The target is the ribonuclease P protein component from Bacillota.

Target sequence: MIRSEKASGRLPTLKKRAEFARVYARGKYKAGRLLVLYGLPNGRAVARFGLVVGRGVGSAVVRNRVRRRLREIFRRHRNAFKEGYDYVVVARQAAAGEGSRSLEQELLRAAKIIGVIKDAQGDRHLH

Starting binder sequence: QDEEDEKEMKELLKEFVERIKKILKDFKAGNKGSPSAEVYGGTLEDLKDFLFTAFDMFIDLLFGQ

Predicted complex (target, then binder):
């Protein structure tokens, strides 16, 4: 598959504390049972992604697993997210007990609710 | 540059704290249908989980990286 050639898959990420702080303080957000998704316009051409998995989620092993799952979901769906936003997902305690599908469904639903999924893709070819 | 970044960080942390205070205020007022209740899930258990997560975020902003 063509995507396997890019298995290194570099997801543009937030780096500085101030970048996270801006999203937390000013971003639109939607919580679900498993996670909270934040989004804030960033003034750039590209989307960037941040992941936060707190100690309440579990042990270091559990947190790293949840972090990996969320990173993969962002990587898989990055083209569905509007460019020019900084996104932060914050895992909630219940995320520890969930598989990737539940996390993915909730992330995409939250993204639709806060209006950061690219529009009208399902209907564009009918017109 | 570093001084300006630190100043911005303090302002952003204040704004974040105000966001959390609003959620707490709405919970204490019993506003079960409020936008704040949708943020944390509406129950006391949901609020406790949200606040614990927010505390971890706050600590990460102060001492992370």
């Amino acid at each position: 598959m063509i995507r396997s050639e890019k298995a290194s898959g570099r997801l543009p990420t937030l780096k500085k504390r101030a970048e996270f702080a801006r999203v937390y303080a000013r971003g639109k957000y939607k919580a679900g049972r498993l996670l909270v998704l934040y989004g804030l316009p960033n003034g750039r051409a590209v989307a960037r992604f941040g992941l936060v998995v707190g100690r309440g989620v579990g042990s270091a092993v559990v947190r790293n697993r949840v972090r990996r799952r969320l990173r993969e979901i962002f990587r898989r769906h990055r083209n569905a997210f509007k460019e020019g936003y900084d996104y932060v997902v914050v895992a909630r305690q219940a995320a520890a007990g969930e598989g990737s599908r539940s996390l993915e469904q909730e992330l995409l639903r939250a993204a639709k609710i806060i209006g950061v999924i690219k529009d009208a893709q399902g209907d564009r070819h009918l017109h | 540059q570093d001084e300006e970044d630190e100043k911005e960080m303090k302002e952003l942390l204040k704004e974040f704290v105000e966001r959390i205070k609003k959620i707490l205020k709405d919970f204490k007022a019993g506003n079960k249908g409020s936008p704040s209740a949708e943020v944390y899930g509406g129950t006391l258990e949901d609020l406790k989980d949200f606040l614990f997560t927010a505390f971890d975020m706050f600590i990460d902003l102060l001492f992370g990286q």

All structures and effects described here were computed, with each outcome decided by a prediction of the interface rather than by an experiment.

## Round 1: p.Ala54Arg

Ala54, in the binder's second helix, had no consistent contact with the target. Swapping it for arginine was expected to reduce affinity. The variant could not be placed reliably on the target, so contacts offered no explanation, though a long, positive side chain may have been a poor match for this arginine-rich protein.

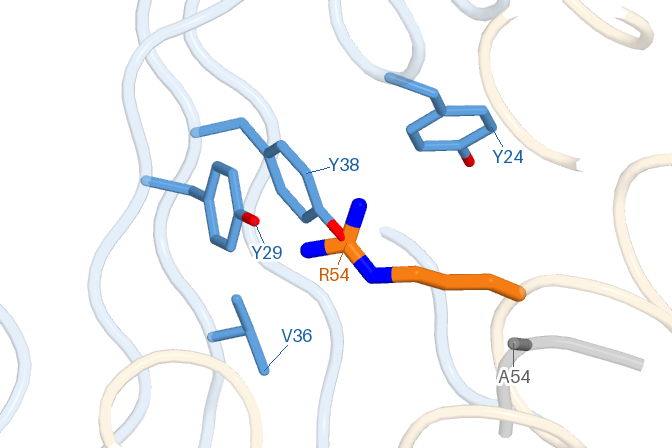
The p.Ala54Arg variant is laid onto the earlier design's pose near target Tyr24, Tyr29, Val36 and Tyr38, with the old side chain gray, the new one orange and target residues blue. In every panel, a dashed line is a polar contact in that particular model; the description keeps to bonds found in a majority of the models.

## Round 2: p.Glu15Leu

Glu15, in the binder's first helix, formed a salt bridge with target Arg26. With leucine there, the design was predicted to bind much worse. Its position on the target became uncertain. Leucine cannot pair with a charge, so losing the bridge was a plausible cause.

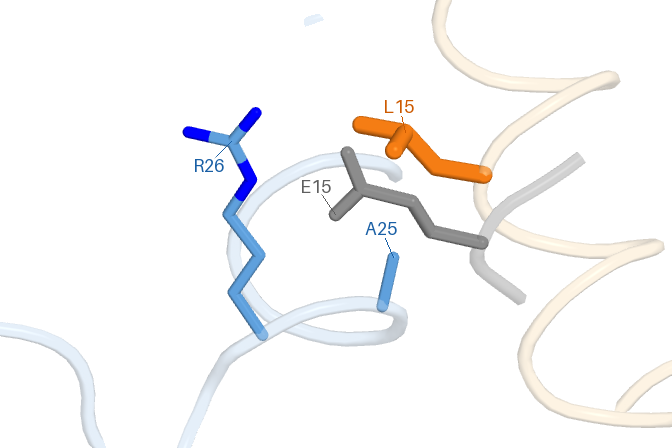
The p.Glu15Leu swap is shown with target Ala25 and Arg26.

## Round 3: p.Phe55Asp and p.Asp56Tyr

Both swaps fell in the second helix. Binder Phe55 only grazed target Arg55, whereas Asp56 lay against that arginine, formed a salt bridge with it and hydrogen-bonded to its backbone. The pair came out behind in the prediction.

Asp55 made no lasting contact, and Tyr56 merely brushed the arginine. Binder Arg19 gained contact with target Arg26, but polar links to target Lys30, Arg92 and Gln93 disappeared. Removing the well-placed acid at 56 may have hurt, although that swap was never tested alone.

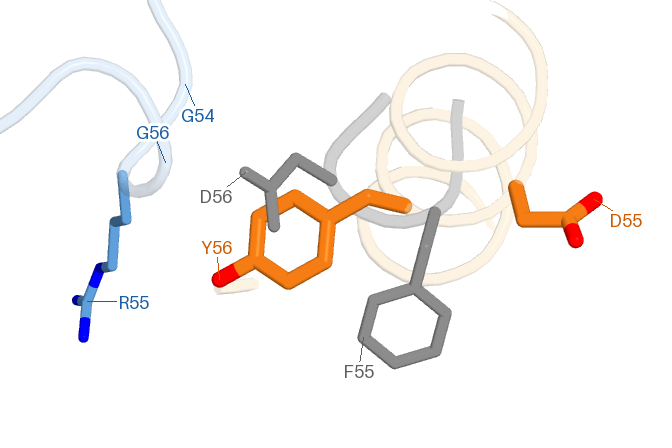
The p.Phe55Asp and p.Asp56Tyr swaps are shown with target Gly54, Arg55 and Gly56.

## Round 4: p.Phe55Leu

This swap changed only binder Phe55, with its faint contact to target Arg55. Predicted affinity was essentially unchanged, and the starting design remained the current lead. Leu55 did not engage the target, suggesting that the aromatic ring had contributed little.

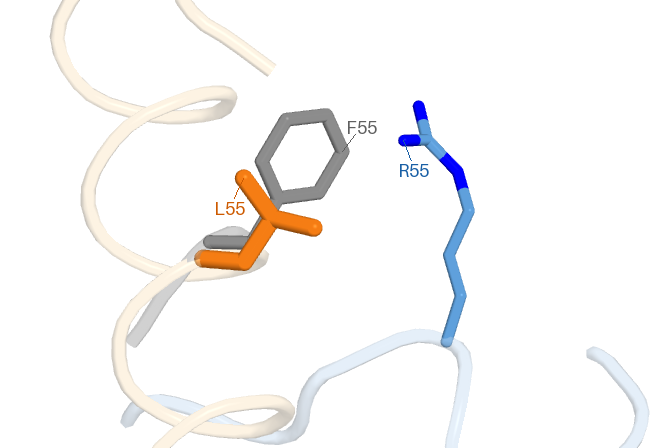
The p.Phe55Leu swap is shown with target Arg55.

## Round 5: p.Glu15Gly and p.Phe63Leu

Binder Glu15 paired with target Arg26, while Phe63, at the end of the second helix, lightly touched target Arg17. Replacing both was expected to reduce affinity, and no dependable arrangement of the complex emerged. Glycine removed the charge and tends to destabilize helices, but its effect could not be separated from that of Leu63.

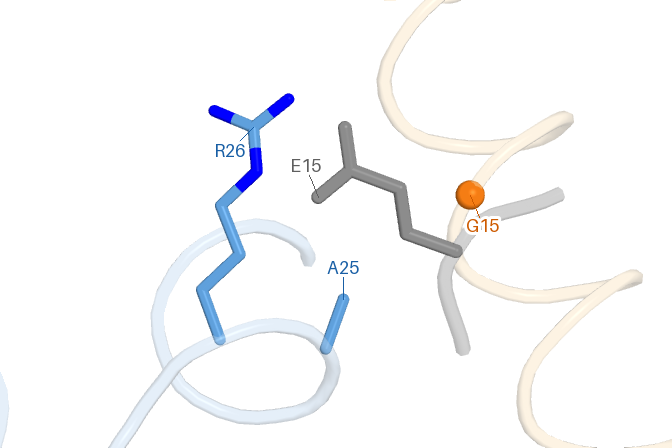
The p.Glu15Gly swap is shown with target Ala25 and Arg26.

## Round 6: p.Asp5Glu and p.Met57Ala

Asp5, early in the binder's first helix, had no regular partner. Met57, in the second, rested against target Tyr24, Val52 and Val90. The double swap was predicted to bind better and became the current lead.

Glu5 formed a salt bridge with target Arg17, as did the neighboring Glu6, while Ala57 still touched Tyr24 and Val90. Binder Phe16 and Arg19 gained contacts with target Ala25 and Arg26, respectively, though others were lost, including links to Lys30 and Arg92. Glutamate's extra reach may have helped, and alanine may have let the helix settle differently, but neither swap could be credited alone.

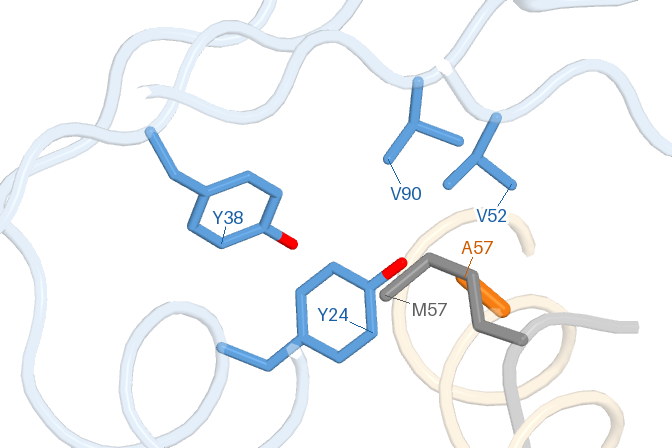
The p.Met57Ala swap is shown with target Tyr24, Tyr38, Val52 and Val90.

## Round 7: p.Glu5Tyr

Tyrosine replaced the binder's new Glu5, which had been paired with target Arg17. The variant came out behind the current lead in the prediction. Tyr5 only skimmed target Arg17 and Ala18, and binder Glu6 and Met9 also let go of Arg17. Added contact with target Arg26 apparently did not compensate, which suggested that an acid suited this position better than a ring.

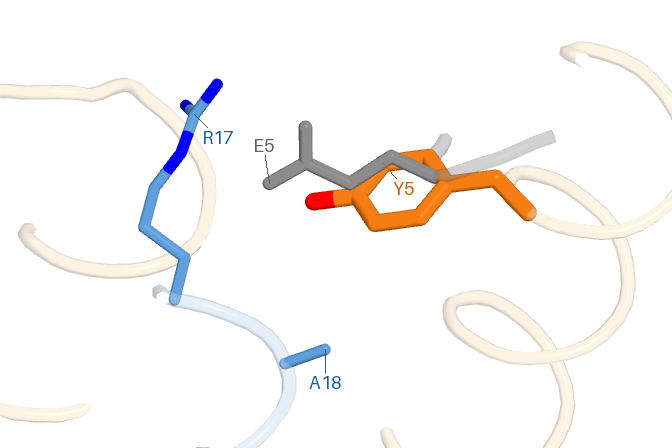
The p.Glu5Tyr swap is shown with target Arg17 and Ala18.

## Round 8: p.Pro35Glu

Pro35 sat in the loop between the binder's helices, without a stable target contact. Glutamate there was expected to reduce affinity. It found no partner either, and binder Arg19 lost its hydrogen bond to the backbone of target Arg26. Proline's rigidity may have helped shape the loop, but the contacts did not establish a cause.

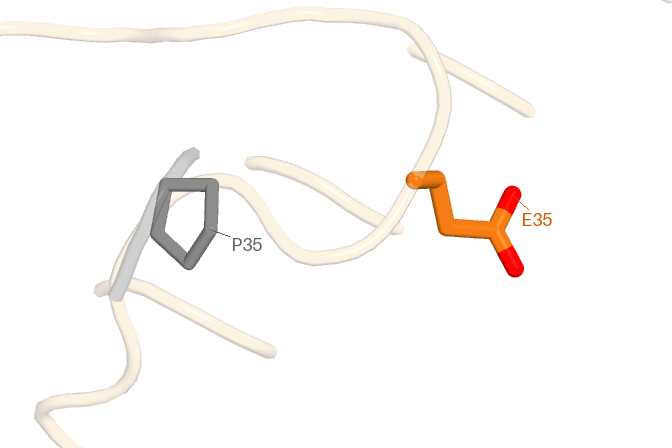
For p.Pro35Glu, the old binder is laid onto the new pose, with no target residue near enough to draw.

## Round 9: p.Glu15Lys

This swap reversed the charge of binder Glu15, the salt-bridge partner of target Arg26. The resulting design was predicted to bind worse. Lys15 put a positive charge close to the arginine, and binder Glu5 and Glu6 both lost their bridges to target Arg17. Repulsion probably played a part, and every replacement tried at 15 was consistent with a preference for negative charge.

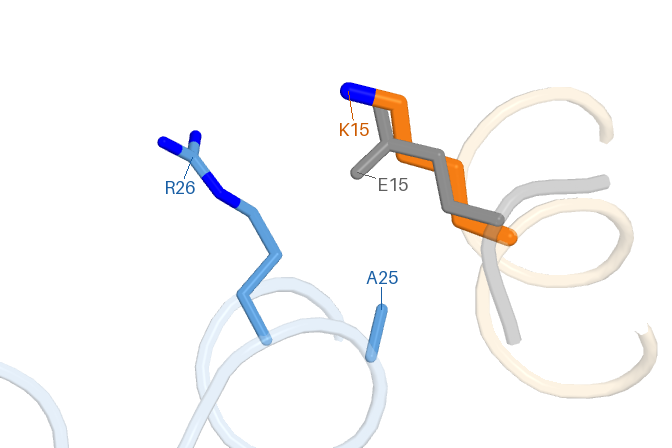
The p.Glu15Lys swap is shown with target Ala25 and Arg26.

## Round 10: p.Arg19Trp

From the binder's first helix, Arg19 hydrogen-bonded to the target backbone from Tyr24 through Gly27 and leaned on Arg26 and Tyr29. Tryptophan in its place came out far behind in the prediction, with no trustworthy placement of the binder. A rigid ring system probably could not reproduce the hydrogen bonds that arginine offered at the end of a target helix.

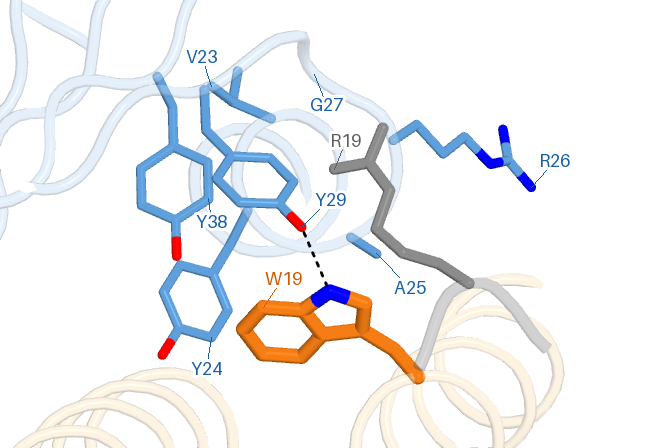
The p.Arg19Trp swap is shown with target Tyr24, Ala25, Arg26, Gly27 and Tyr29.

## Round 11: p.Ser36Lys

Ser36, in the binder's loop, made no persistent contact with the target. The swap to lysine was expected to enhance affinity and was carried forward.

Lys36 also stayed clear of the target. Binder Tyr40 now rested on target Ala31, while Phe16 lost contact with target Ala25 and Arg19 gave up its bonds to Ala25 and Arg26. These changes did not clearly explain the gain, which may have come indirectly through the loop's shape.

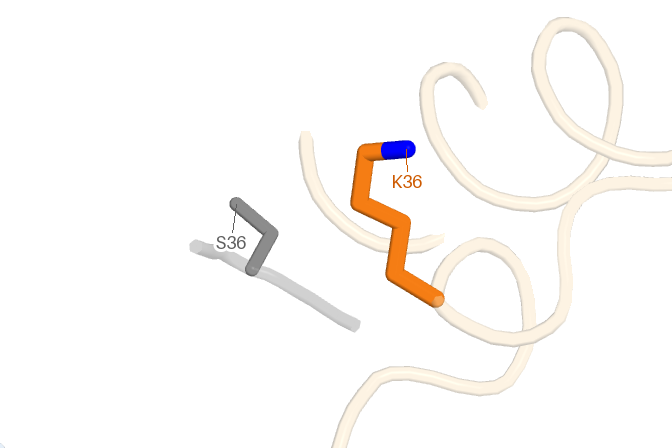
For p.Ser36Lys, the old binder is laid onto the new pose, and no target residue lies close enough to appear.

## Round 12: p.Ala54Arg

In the current lead, binder Ala54 just reached target Tyr38. Arginine, tried in this new background, was predicted to bind much worse.

Arg54 pressed against Tyr38 and hydrogen-bonded both to it and to the backbone of target Tyr24, while binder Tyr40 lost its contact with target Ala31. New hydrogen bonds thus did not guarantee a better prediction. Both attempts suggested that this site was ill suited to a large, charged residue.

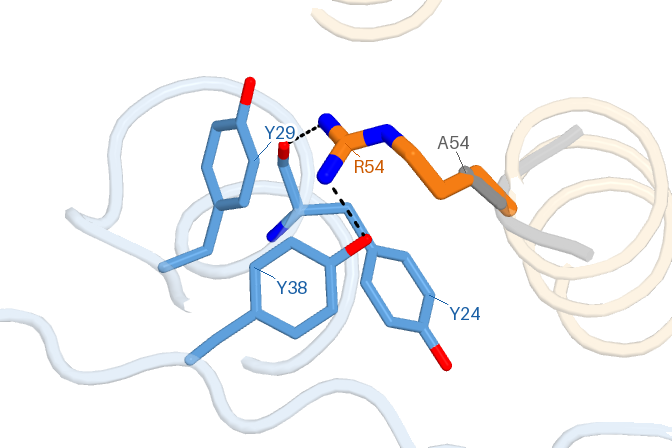
The p.Ala54Arg swap is shown with target Tyr24, Tyr29 and Tyr38.

## Round 13: p.Tyr40Glu and p.Gly41Phe

In the binder's loop, Tyr40 lay against target Ala31, and Gly41 had no settled contact. Together the swaps came out ahead in the prediction, and both entered the current lead.

Phe41 took over the contact with Ala31, while Glu40 lightly touched target Tyr29, Lys30 and Ala31. The combination may have worked by keeping a ring on this strand while adding negative charge near a lysine, though the separate contributions were unknown.

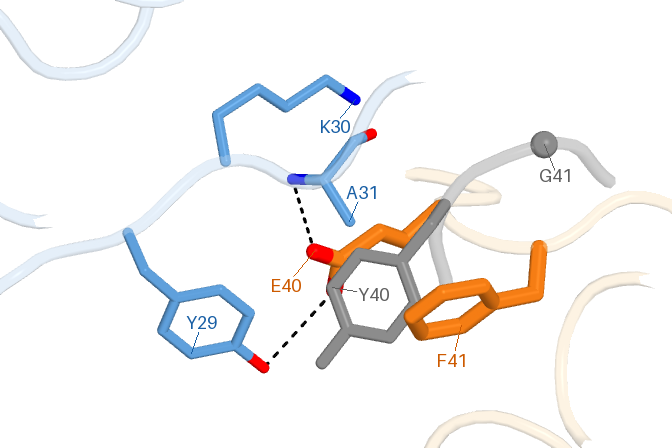
The p.Tyr40Glu and p.Gly41Phe swaps are shown with target Tyr29, Lys30 and Ala31.

## Round 14: p.Glu5Arg and p.Glu40Ile

Binder Glu5 formed a salt bridge with target Arg17, and Glu40 skirted target Tyr29, Lys30 and Ala31. Changing both was expected to reduce affinity sharply. The prediction no longer settled on a credible complex. Arg5 could have repelled Arg17, in keeping with the preference for an acid inferred in round 7, but Ile40 may also have contributed.

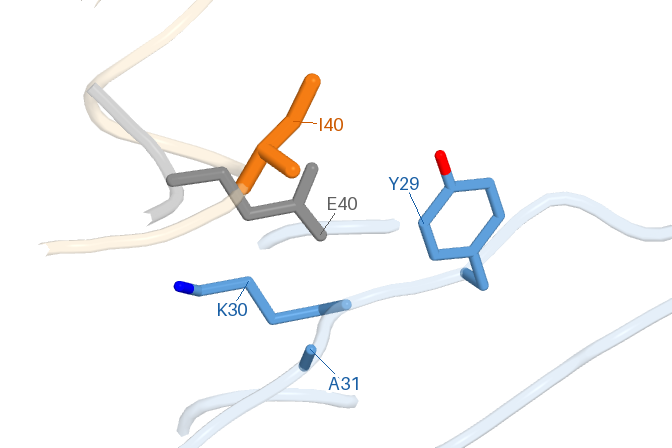
The p.Glu40Ile swap is shown with target Tyr29, Lys30 and Ala31.

## Round 15: p.Gly64Glu

Gly64, in the binder's C-terminal tail, had no sustained target contact. With glutamate there, the design was predicted to bind better and became the current lead. Glu64 made only glancing contact with target Arg17, but binder Leu62 regained a backbone hydrogen bond to that arginine. Extra negative charge, or a less flexible tail, may have steadied this end.

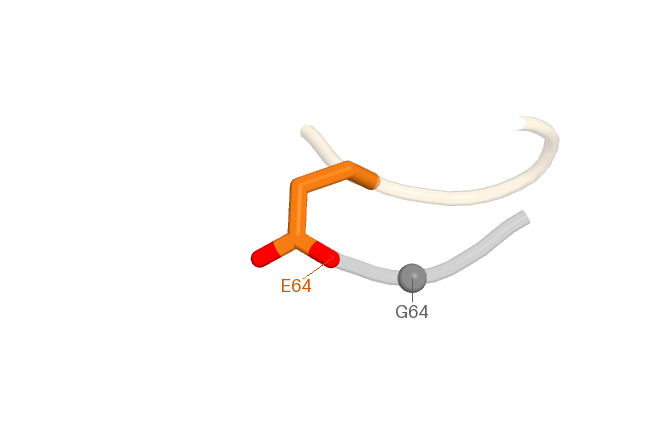
The p.Gly64Glu swap is shown without target residues, as none is close enough to be drawn.

## Round 16: p.Thr53Glu

Thr53, in the binder's second helix, sat against target Val90. The glutamate variant came out far behind in the prediction.

Glu53 lay along target Arg92, formed a salt bridge with it and hydrogen-bonded to the backbone of Gln93. However, binder Asp49 lost its own bridge to Arg92, and Leu61 lost its backbone bond to target Arg17. The new acid seemed to displace an existing partner while abandoning a useful hydrophobic contact.

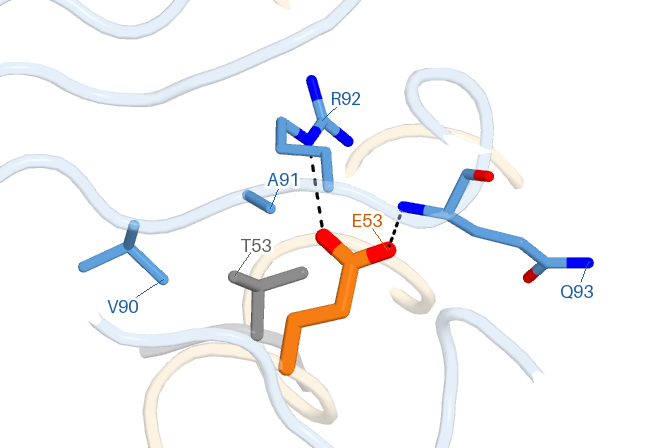
The p.Thr53Glu swap is shown with target Val90, Ala91, Arg92 and Gln93.

## Round 17: p.Arg19Asn and p.Ala57Asn

Binder Arg19 hydrogen-bonded to the backbone of target Tyr24 and Gly27 and rested on Tyr29, while Ala57 touched Tyr24. The two asparagines were expected to reduce affinity greatly.

Asn19 bonded only to the backbone of target Ala25, and Asn57 contacted Tyr24 and Val52. Binder Thr53 came away from target Val90, although Glu64 engaged Arg17 more closely. Asparagine was probably too short to stand in for arginine at 19, and may have been too polar for the hydrophobic surroundings of 57. The round could not distinguish these effects.

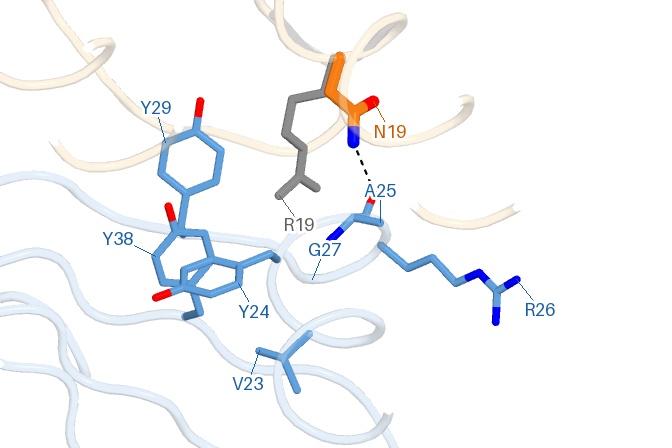
The p.Arg19Asn swap is shown with target Tyr24, Ala25, Gly27 and Tyr29.

## The resulting design

The best design was the one from round 15, carrying p.Asp5Glu, p.Ser36Lys, p.Tyr40Glu, p.Gly41Phe, p.Met57Ala and p.Gly64Glu. It was predicted to bind far better than the start, with a confidently modelled interface.

Final binder sequence: QDEEEEKEMKELLKEFVERIKKILKDFKAGNKGSPKAEVEFGTLEDLKDFLFTAFDAFIDLLFEQ

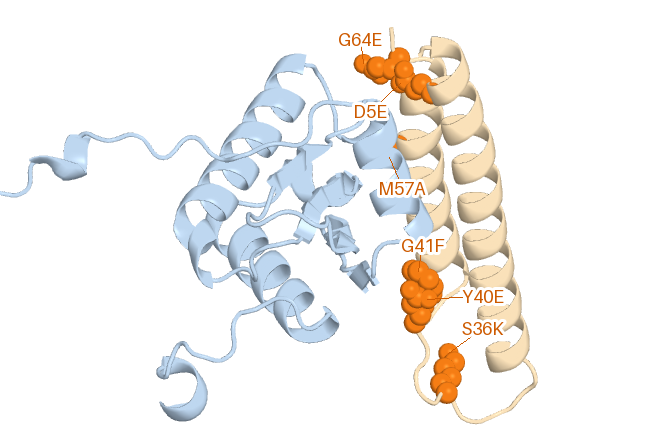
The whole final complex is shown with the target pale blue, the binder pale orange and the side chains that differ from the start as orange spheres.

## What the predictions favored

The predictions favored acids facing the target's arginines. The clearest evidence was for binder Glu5 opposite Arg17 and Glu15 opposite Arg26. In the final model, Glu6 also paired with Arg17, Glu8 with Arg22, Asp46 and Asp49 with Arg92, and Asp60 with Arg55. Binder position 19 favored arginine, whose long side chain could hydrogen-bond to the backbone of target Tyr24 and Gly27.

Hydrophobic contacts carried the rest. Binder Met9, Leu12, Phe16, Phe58 and Leu61 covered the target helix around Ala21 and Tyr24, and Phe50 lay on target Tyr29, Ala31 and Val36, though none of these was varied. Small, uncharged residues fitted binder positions 53, 54 and 57, near target Val90, Tyr38 and Tyr24. The loop did well with Lys36 and with Glu40 and Phe41 together beside target Tyr29 and Ala31, as did the tail with Glu64.

The predictions argued against removing or reversing the charges at binder positions 5 and 15, replacing Arg19 or Pro35, and putting arginine at 54. Nor was added negative charge always welcome: at 53, it came at the expense of an existing salt bridge and a hydrophobic contact.